The target is a SnoaL-like domain-containing protein from Burkholderiales, possibly just one domain of it. Its site spans several strands and their neighbouring loops, including a long stretch near the C-terminus.

Target sequence: MLSGRIIEQYFQALQTRDGSLAASLFAEEGAIDDFRGRHHAGRGAIAAFIGQVPTLELEFPCAHVAQANRITVYGNILYPGQPPILVRWVFTAENGLIGHLCNSRIELIPESIRNRKS

The starting minibinder, 94 residues long: SLHEAVDNTLKDKTLTEAKKDYLVKQLVAILYEELKEAEEPEKLLKEFLSALVNSNNTEIAGKYFDVMLDSKKYEQYRPIIEEYYKKFEAKVAQ

Predicted complex (target, then binder):
């Protein structure tokens, strides 16, 4: 079971590019699958990945949903000069730490031709 | 939760029009992801649609219906959405 504090610390680490903090939240053999399809296995790879992310802000349109050993979070990643990216984070627990994090980009509902004129 | 976020959009009087449109599109996209993972997706969808029909904020409830009815993602659920949209229209007309 993951605590809400670990989830909050992950997003803090992501926003501050703190690879060491992020890695410490994962099980030793934990992994991230990012929304570009890259697999980052083990704390070293996780630290490197988080430490290299571009400057970003986060915005959460709704609270997370917890089920047994997983927590799902929806949020927007805001990179300077880019439109927001809606992302789904799925955190799976392993011995009180993050065993796996899967990121996927959610396609926003596209504006129809009818709605584009409004 | 998604329910709380949707309810907030229906009750929050301080949202700008641009923010309303943006949040509605995001929450409809999120709802679809939740439907894909749900054990009973039609039940979840009907609960959401009922909240829209029962809302006093007909402007924002209408935005939710418009986005879903215009969405190719929701095509498989169109008969259910249309059923509730008729209820919504009847309520608005009274």
């Amino acid at each position: 079971m993951l605590s809400g504090r670990i989830i909050e610390q992950y997003f803090q680490a992501l926003q501050t590019r703190d690879g060491s903090l992020a890695a410490s939240l994962f099980a030793e053999e934990g992994a991230i699958d990012d929304f570009r399809g890259r697999h980052h296995a083990g704390r070293g790879a996780i630290a490197a990945f988080i430490g290299q992310v571009p400057t970003l802000e986060l915005e959460f349109p709704c609270a997370h949903v917890a089920q047994a050993n997983r927590i799902t979070v929806y949020g927007n990643i805001l990179y300077p000069g880019q439109p927001p990216i809606l992302v789904r984070w799925v955190f799976t627990a392993e011995n009180g730490l993050i065993g796996h994090l899967c990121n996927s980009r959610i396609e926003l509902i596209p504006e129809s031709i009818r709605n584009r004129k409004s | 939760s998604l329910h709380e976020a949707v309810d907030n959009t229906l009750k929050d009087k301080t949202l700008t029009e641009a923010k309303k449109d943006y949040l509605v599109k995001q929450l409809v996209a999120i709802l679809y992801e939740e439907l894909k993972e749900a054990e009973e997706p039609e039940k979840l969808l009907k609960e959401f649609l009922s909240a829209l029909v029962n809302s006093n904020n007909t402007e924002i409830a209408g935005k939710y219906f418009d986005v879903m009815l215009d969405s190719k993602k929701y095509e498989q659920y169109r008969p259910i959405i249309e059923e509730y949209y008729k209820k919504f229209e009847a309520k608005v007309a009274q």

All structures and binding effects here are computed, and would take experiments to confirm. Binder helix 2 lies across target Y74, N76 and L86, while helix 4 and the following loop meet the target around I109. Substitutions always refer to the binder.

The first candidate, D21N, alters a helix 2 residue with no stable target contact. The prediction hardly moves. Asparagine finds no partner either, and the parent sequence stays.

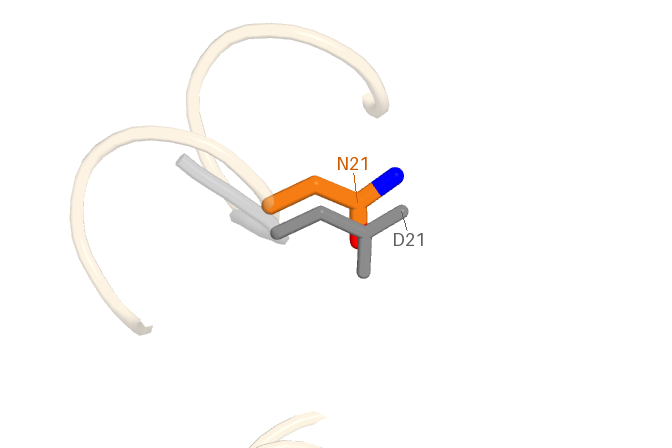
D21N, with no target residue near enough to draw; close-ups show old side chains in gray, new ones in orange and target residues in blue. Throughout, dashed lines are the polar contacts of just the one model drawn; the description keeps to bonds found in a majority of the models.

L23G+E33R+S71E replaces a leucine grazing target P61, a glutamate against target Y74 and I106, and a loop serine on target I109. It comes out far behind in the prediction, with no reliable placement. Glycine may destabilize helix 2, or arginine may repel target R88, but the effects cannot be separated.

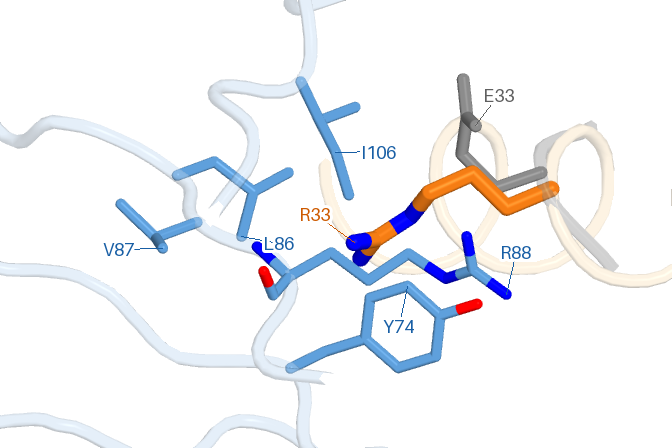
E33R, overlaid on the parent's pose, with target Y74, R88 and I106.

Y22L+E33Q+V67Q changes that same glutamate, a helix 2 tyrosine on target P84, and a helix 4 valine on target I109. The modelled interaction gets stronger, and this becomes the parent sequence. L22 gives up its contact, Q33 adds target R88 to its partners, and Q67 keeps target I109 while hydrogen bonding to the backbone of P110. Binder Q26 also gains target L86, and L27 gains P61 and C62. The new hydrogen bond plausibly helps, though this candidate alone cannot assign credit.

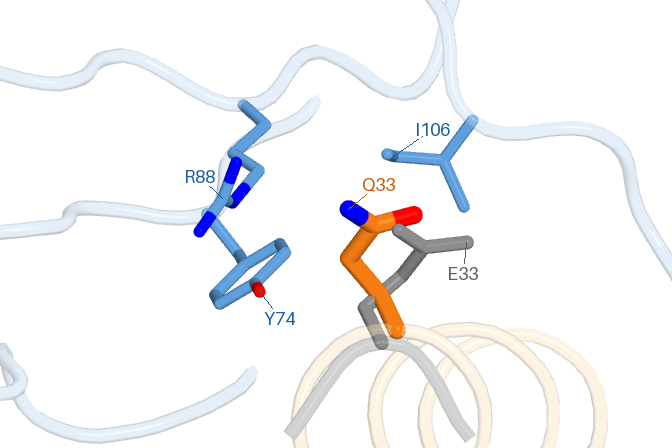
E33Q with target Y74, R88 and I106.

E34D shortens a helix 2 glutamate that leans on target Y74 and hydrogen bonds to it. The candidate comes out behind in the prediction. Aspartate keeps both contacts, but binder A5 loses target C62, perhaps because the shorter reach makes the binder adjust.

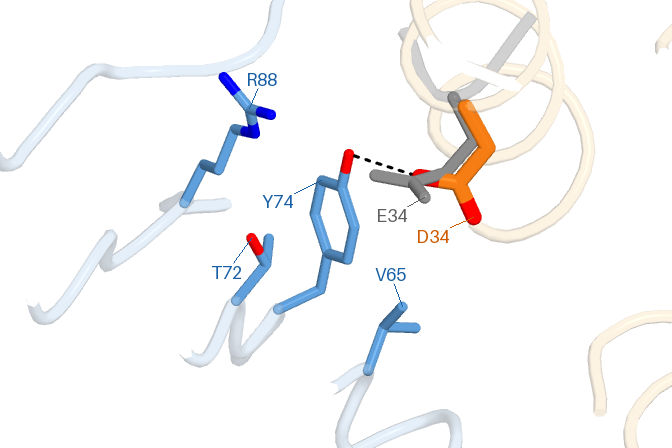
E34D with target V65, T72, Y74 and R88.

Q67V restores valine in place of the glutamine holding target I109 and P110. The modelled interaction weakens. Valine still touches I109 but cannot make the hydrogen bond, which suggests that the bond matters; several helix 2 contacts also rearrange.

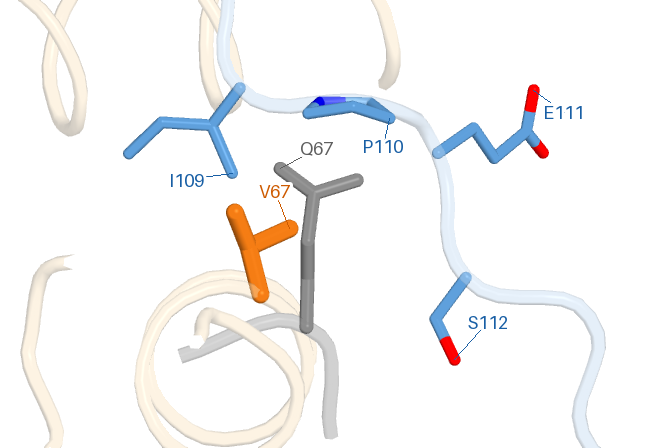
Q67V beside target I109 through S112.

In helix 2, K25I replaces a lysine resting on target L108, and the modelled interaction gets weaker. Isoleucine retains L108, yet binder Q26 loses target L86 and L27 loses C62. A branched side chain may seat the helix less well than flexible lysine.

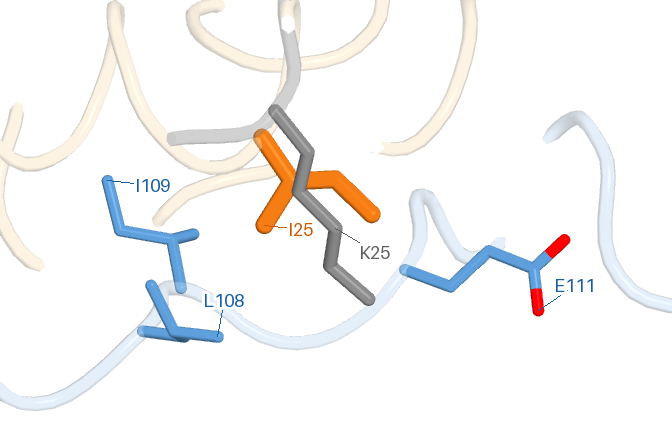
K25I with target L108, I109 and E111.

L2I reshapes a helix 1 leucine touching target C62. The prediction is about level, so leucine stays. Isoleucine loses the contact, which apparently contributes little.

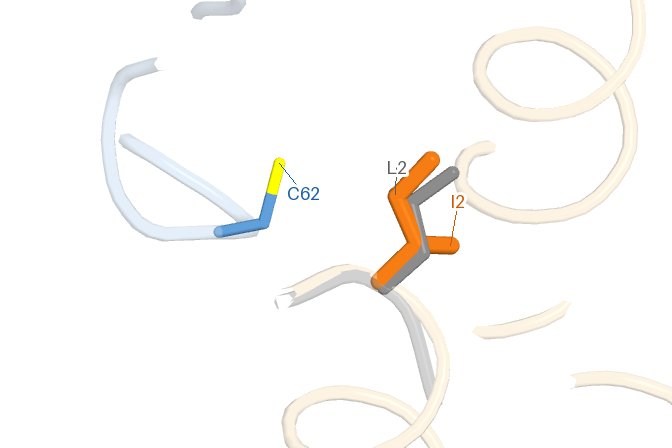
L2I with target C62.

Q67H+R78Q+F88E changes the glutamine bonded to target P110 and two helix 5 residues: R78, near the like charge of target R114, and F88, which has no regular partner. This comes out behind in the prediction. H67 only brushes target I109 and E111, and neither Q78 nor E88 engages. The lost hydrogen bond may outweigh any relief of repulsion.

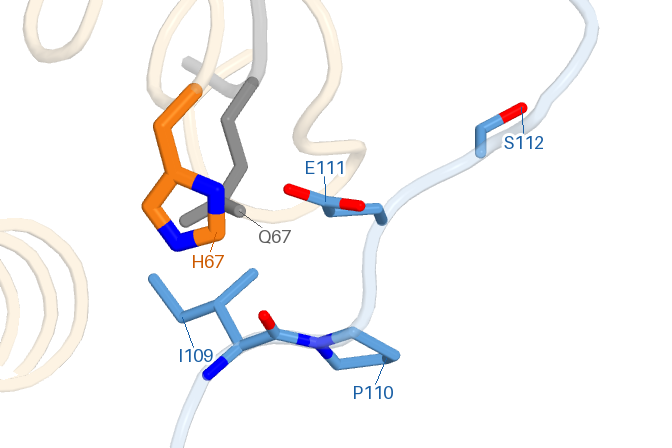
Q67H beside target I109 through S112.

Y85F removes the hydroxyl from a helix 5 tyrosine that skims target R116. The modelled interaction is essentially unchanged, and the substitution is not kept. Phenylalanine makes no lasting contact, consistent with a peripheral position.

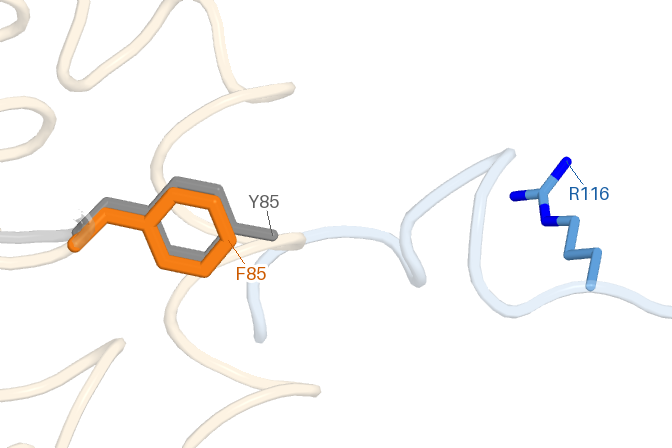
Y85F with target R116.

A29Q+I30Q+E37Q acts along helix 2, where A29 meets target L108, I30 sits among target C62, Y74 and L86, and E37 forms salt bridges with target R70 and R88. The candidate falls far behind in the prediction and has no dependable binding geometry. Crowding at 29, a polar group in a hydrophobic patch at 30 and lost charge at 37 could each contribute.

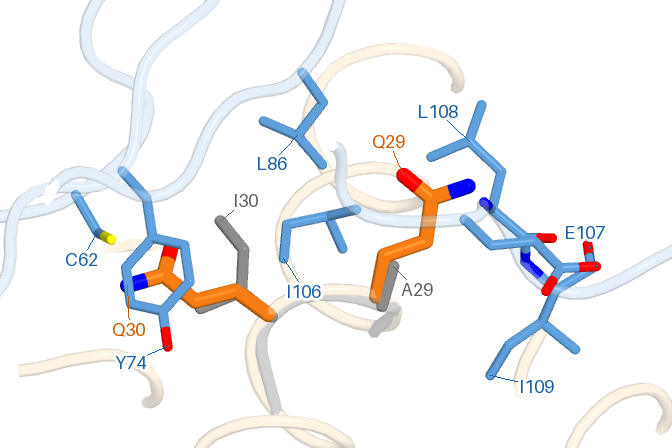
I30Q and A29Q, overlaid on the parent's pose, with target residues including C62, Y74, L86 and L108.

K25E+Q67S+Y74R replaces the lysine on target L108, the glutamine on target I109 and P110, and the binder's own Y74, a loop residue also against I109. The modelled interaction gets weaker. E25 scarcely reaches L108, while S67 and R74 disengage, so the likely cost is poorer coverage of this hydrophobic part of the target loop.

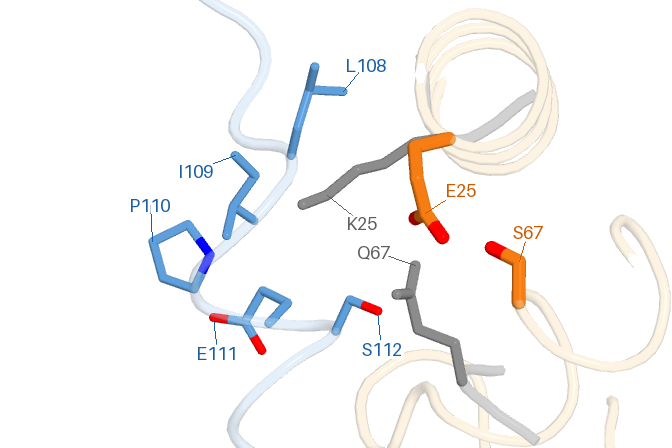
K25E and Q67S with target L108 through S112.

L23V trims the helix 2 leucine at the edge of target P61. It comes out ahead in the prediction and becomes the parent sequence. Valine touches P61 just as lightly, so the contacts do not explain the gain. In this model, binder Q67 hydrogen bonds to the backbone of target I109 instead of P110.

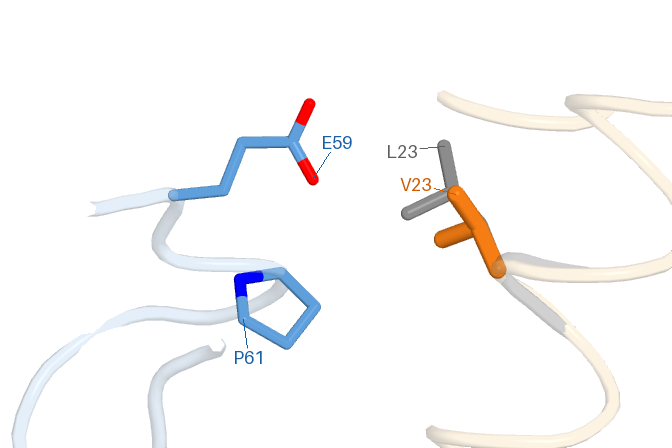
L23V with target E59 and P61.

Q67V, made on this new parent, replaces the glutamine now bonded to target I109. The modelled interaction gets much weaker. Valine holds no steady contact, the binder shifts, and its L2, K25 and L27 lose target C62, L108 and P61, respectively. Glutamine seems to help position the whole binder.

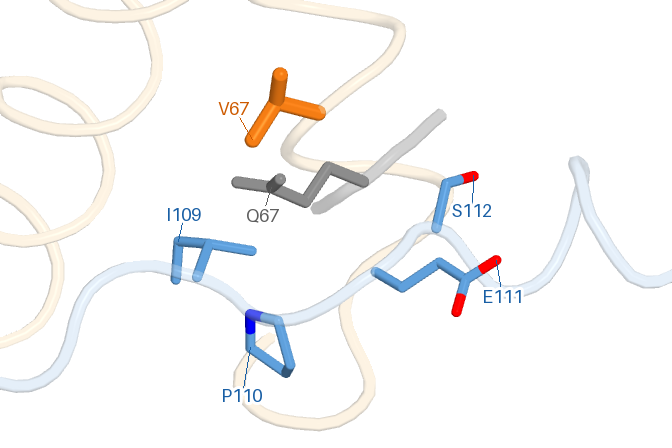
Q67V with target I109, P110, E111 and S112.

K25V puts valine where lysine lies on target L108, and the prediction places it far behind. That contact survives, but binder L2 loses target C62, Q26 loses L86, and K19 loses its salt bridge to target E59. As with isoleucine, branching near the backbone may disturb how helix 2 sits.

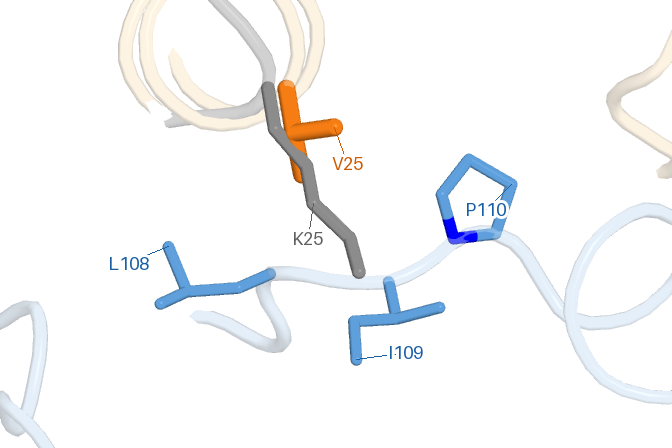
K25V with target L108, I109 and P110.

E59R+Q67V+K73S changes the binder's E59, a helix 4 residue without a target partner, and two residues on target I109. The modelled interaction is much weaker. R59 and S73 make no stable contact, and V67 touches I109 without a hydrogen bond. Given its effect alone, Q67V could account for much of the drop.

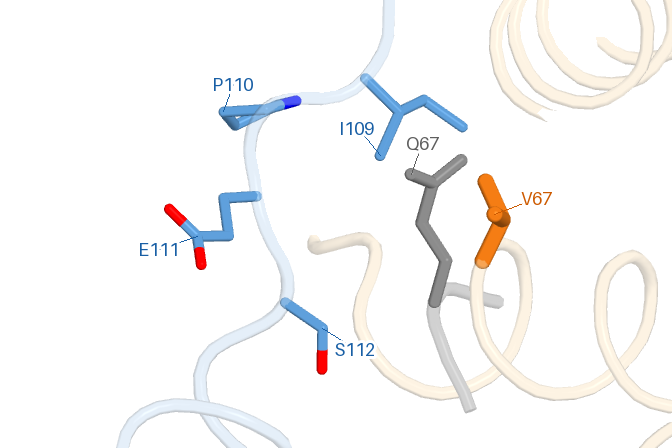
Q67V near target I109 through S112.

On helix 4, D66N+L69F+D70L replaces an aspartate salt-bridged to target R116, a leucine grazing target R114, and an aspartate against target S112. The candidate runs about even in the prediction and is not carried forward. The salt bridge disappears, F69 has no partner and L70 only skims S112, suggesting that this edge adds little, unless the changes offset one another.

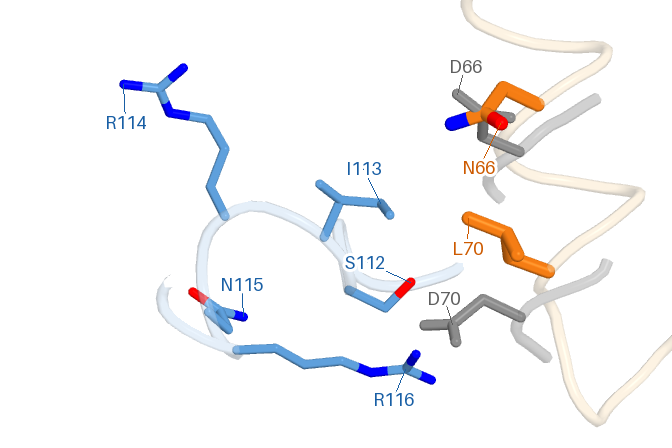
D70L and D66N with target S112 through R116.

Q26I replaces the helix 2 glutamine that hydrogen bonds to target N76 and rests on L86. It comes out far behind in the prediction. Isoleucine contacts target P61 and L86, but this hydrophobic packing apparently cannot make up for the lost bond to N76.

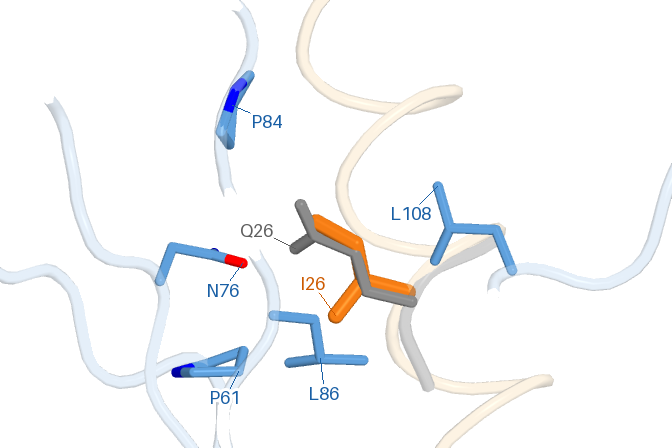
Q26I with target P61, N76, P84, L86 and L108.

Y85K adds a charge on helix 5, where the tyrosine now has no persistent contact. The modelled interaction holds about steady, and the parent sequence stays. Lysine is likewise unengaged, and a contact gained between binder Q33 and target R88 brings no evident benefit.

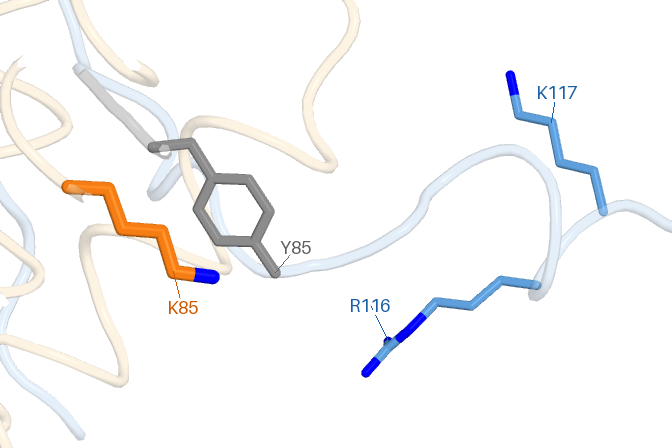
Y85K with target R116 and K117.

A5M+Q67L+Y85R changes a helix 1 alanine on target C62, the glutamine bonded to target I109, and that same tyrosine. The modelled interaction gets weaker. M5 reaches target P61 and C62, but binder L27 loses both; L67 meets I109 without the bond, and R85 approaches the positive target R114. Any of these could be costly.

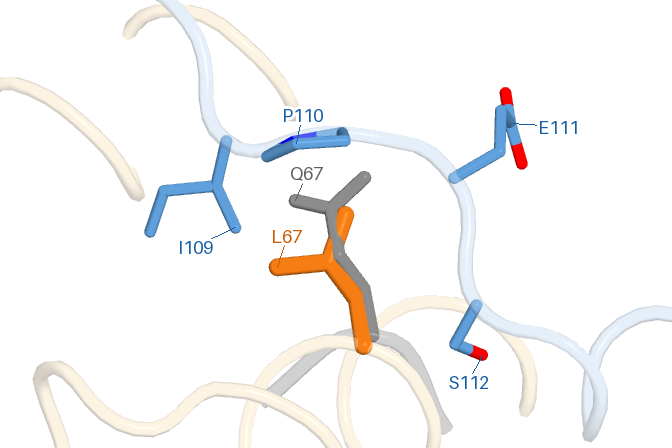
Q67L beside target I109 through S112.

The best design overall carries Y22L+L23V+E33Q+V67Q. It comes out far ahead of the start in the prediction, with a confidently modelled interface.

Its sequence: SLHEAVDNTLKDKTLTEAKKDLVVKQLVAILYQELKEAEEPEKLLKEFLSALVNSNNTEIAGKYFDQMLDSKKYEQYRPIIEEYYKKFEAKVAQ

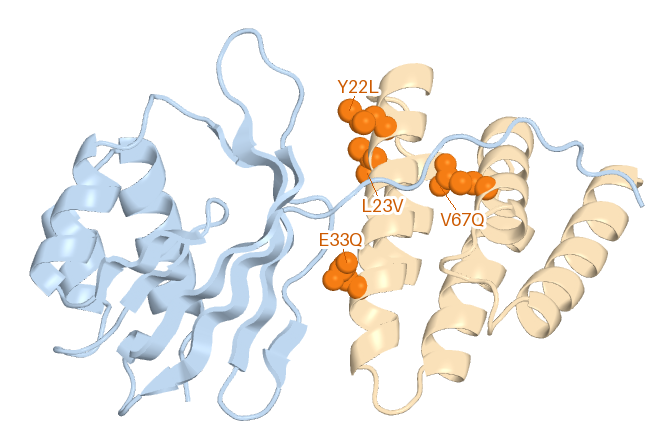
The final complex, with the target pale blue, the binder pale orange and side chains that differ from the start as orange spheres.

The predictions favor a binder that lays helix 2 across the target's strands and grips the C-terminal loop with helix 4. The clearest preferences are two glutamines that both pack and hydrogen bond: Q26, bonded to target N76, and Q67, bonded to the target backbone at I109 or P110. Flexible lysine is favored at 25 against target L108, glutamate over aspartate at 34 against target Y74, and valine over leucine at 23. Combined substitutions give less certain support for a small residue at 29, a hydrophobic one at 30, glutamine at 33, an acid at 37 facing target R70 and R88, and loop residues covering target I109.

The models argue against beta-branched residues at 25, and against trading either hydrogen-bonding glutamine for a hydrophobic side chain, even where packing survives. Binder positions 2, 21, 66, 69, 70 and 85 tolerate at least some change with little predicted effect.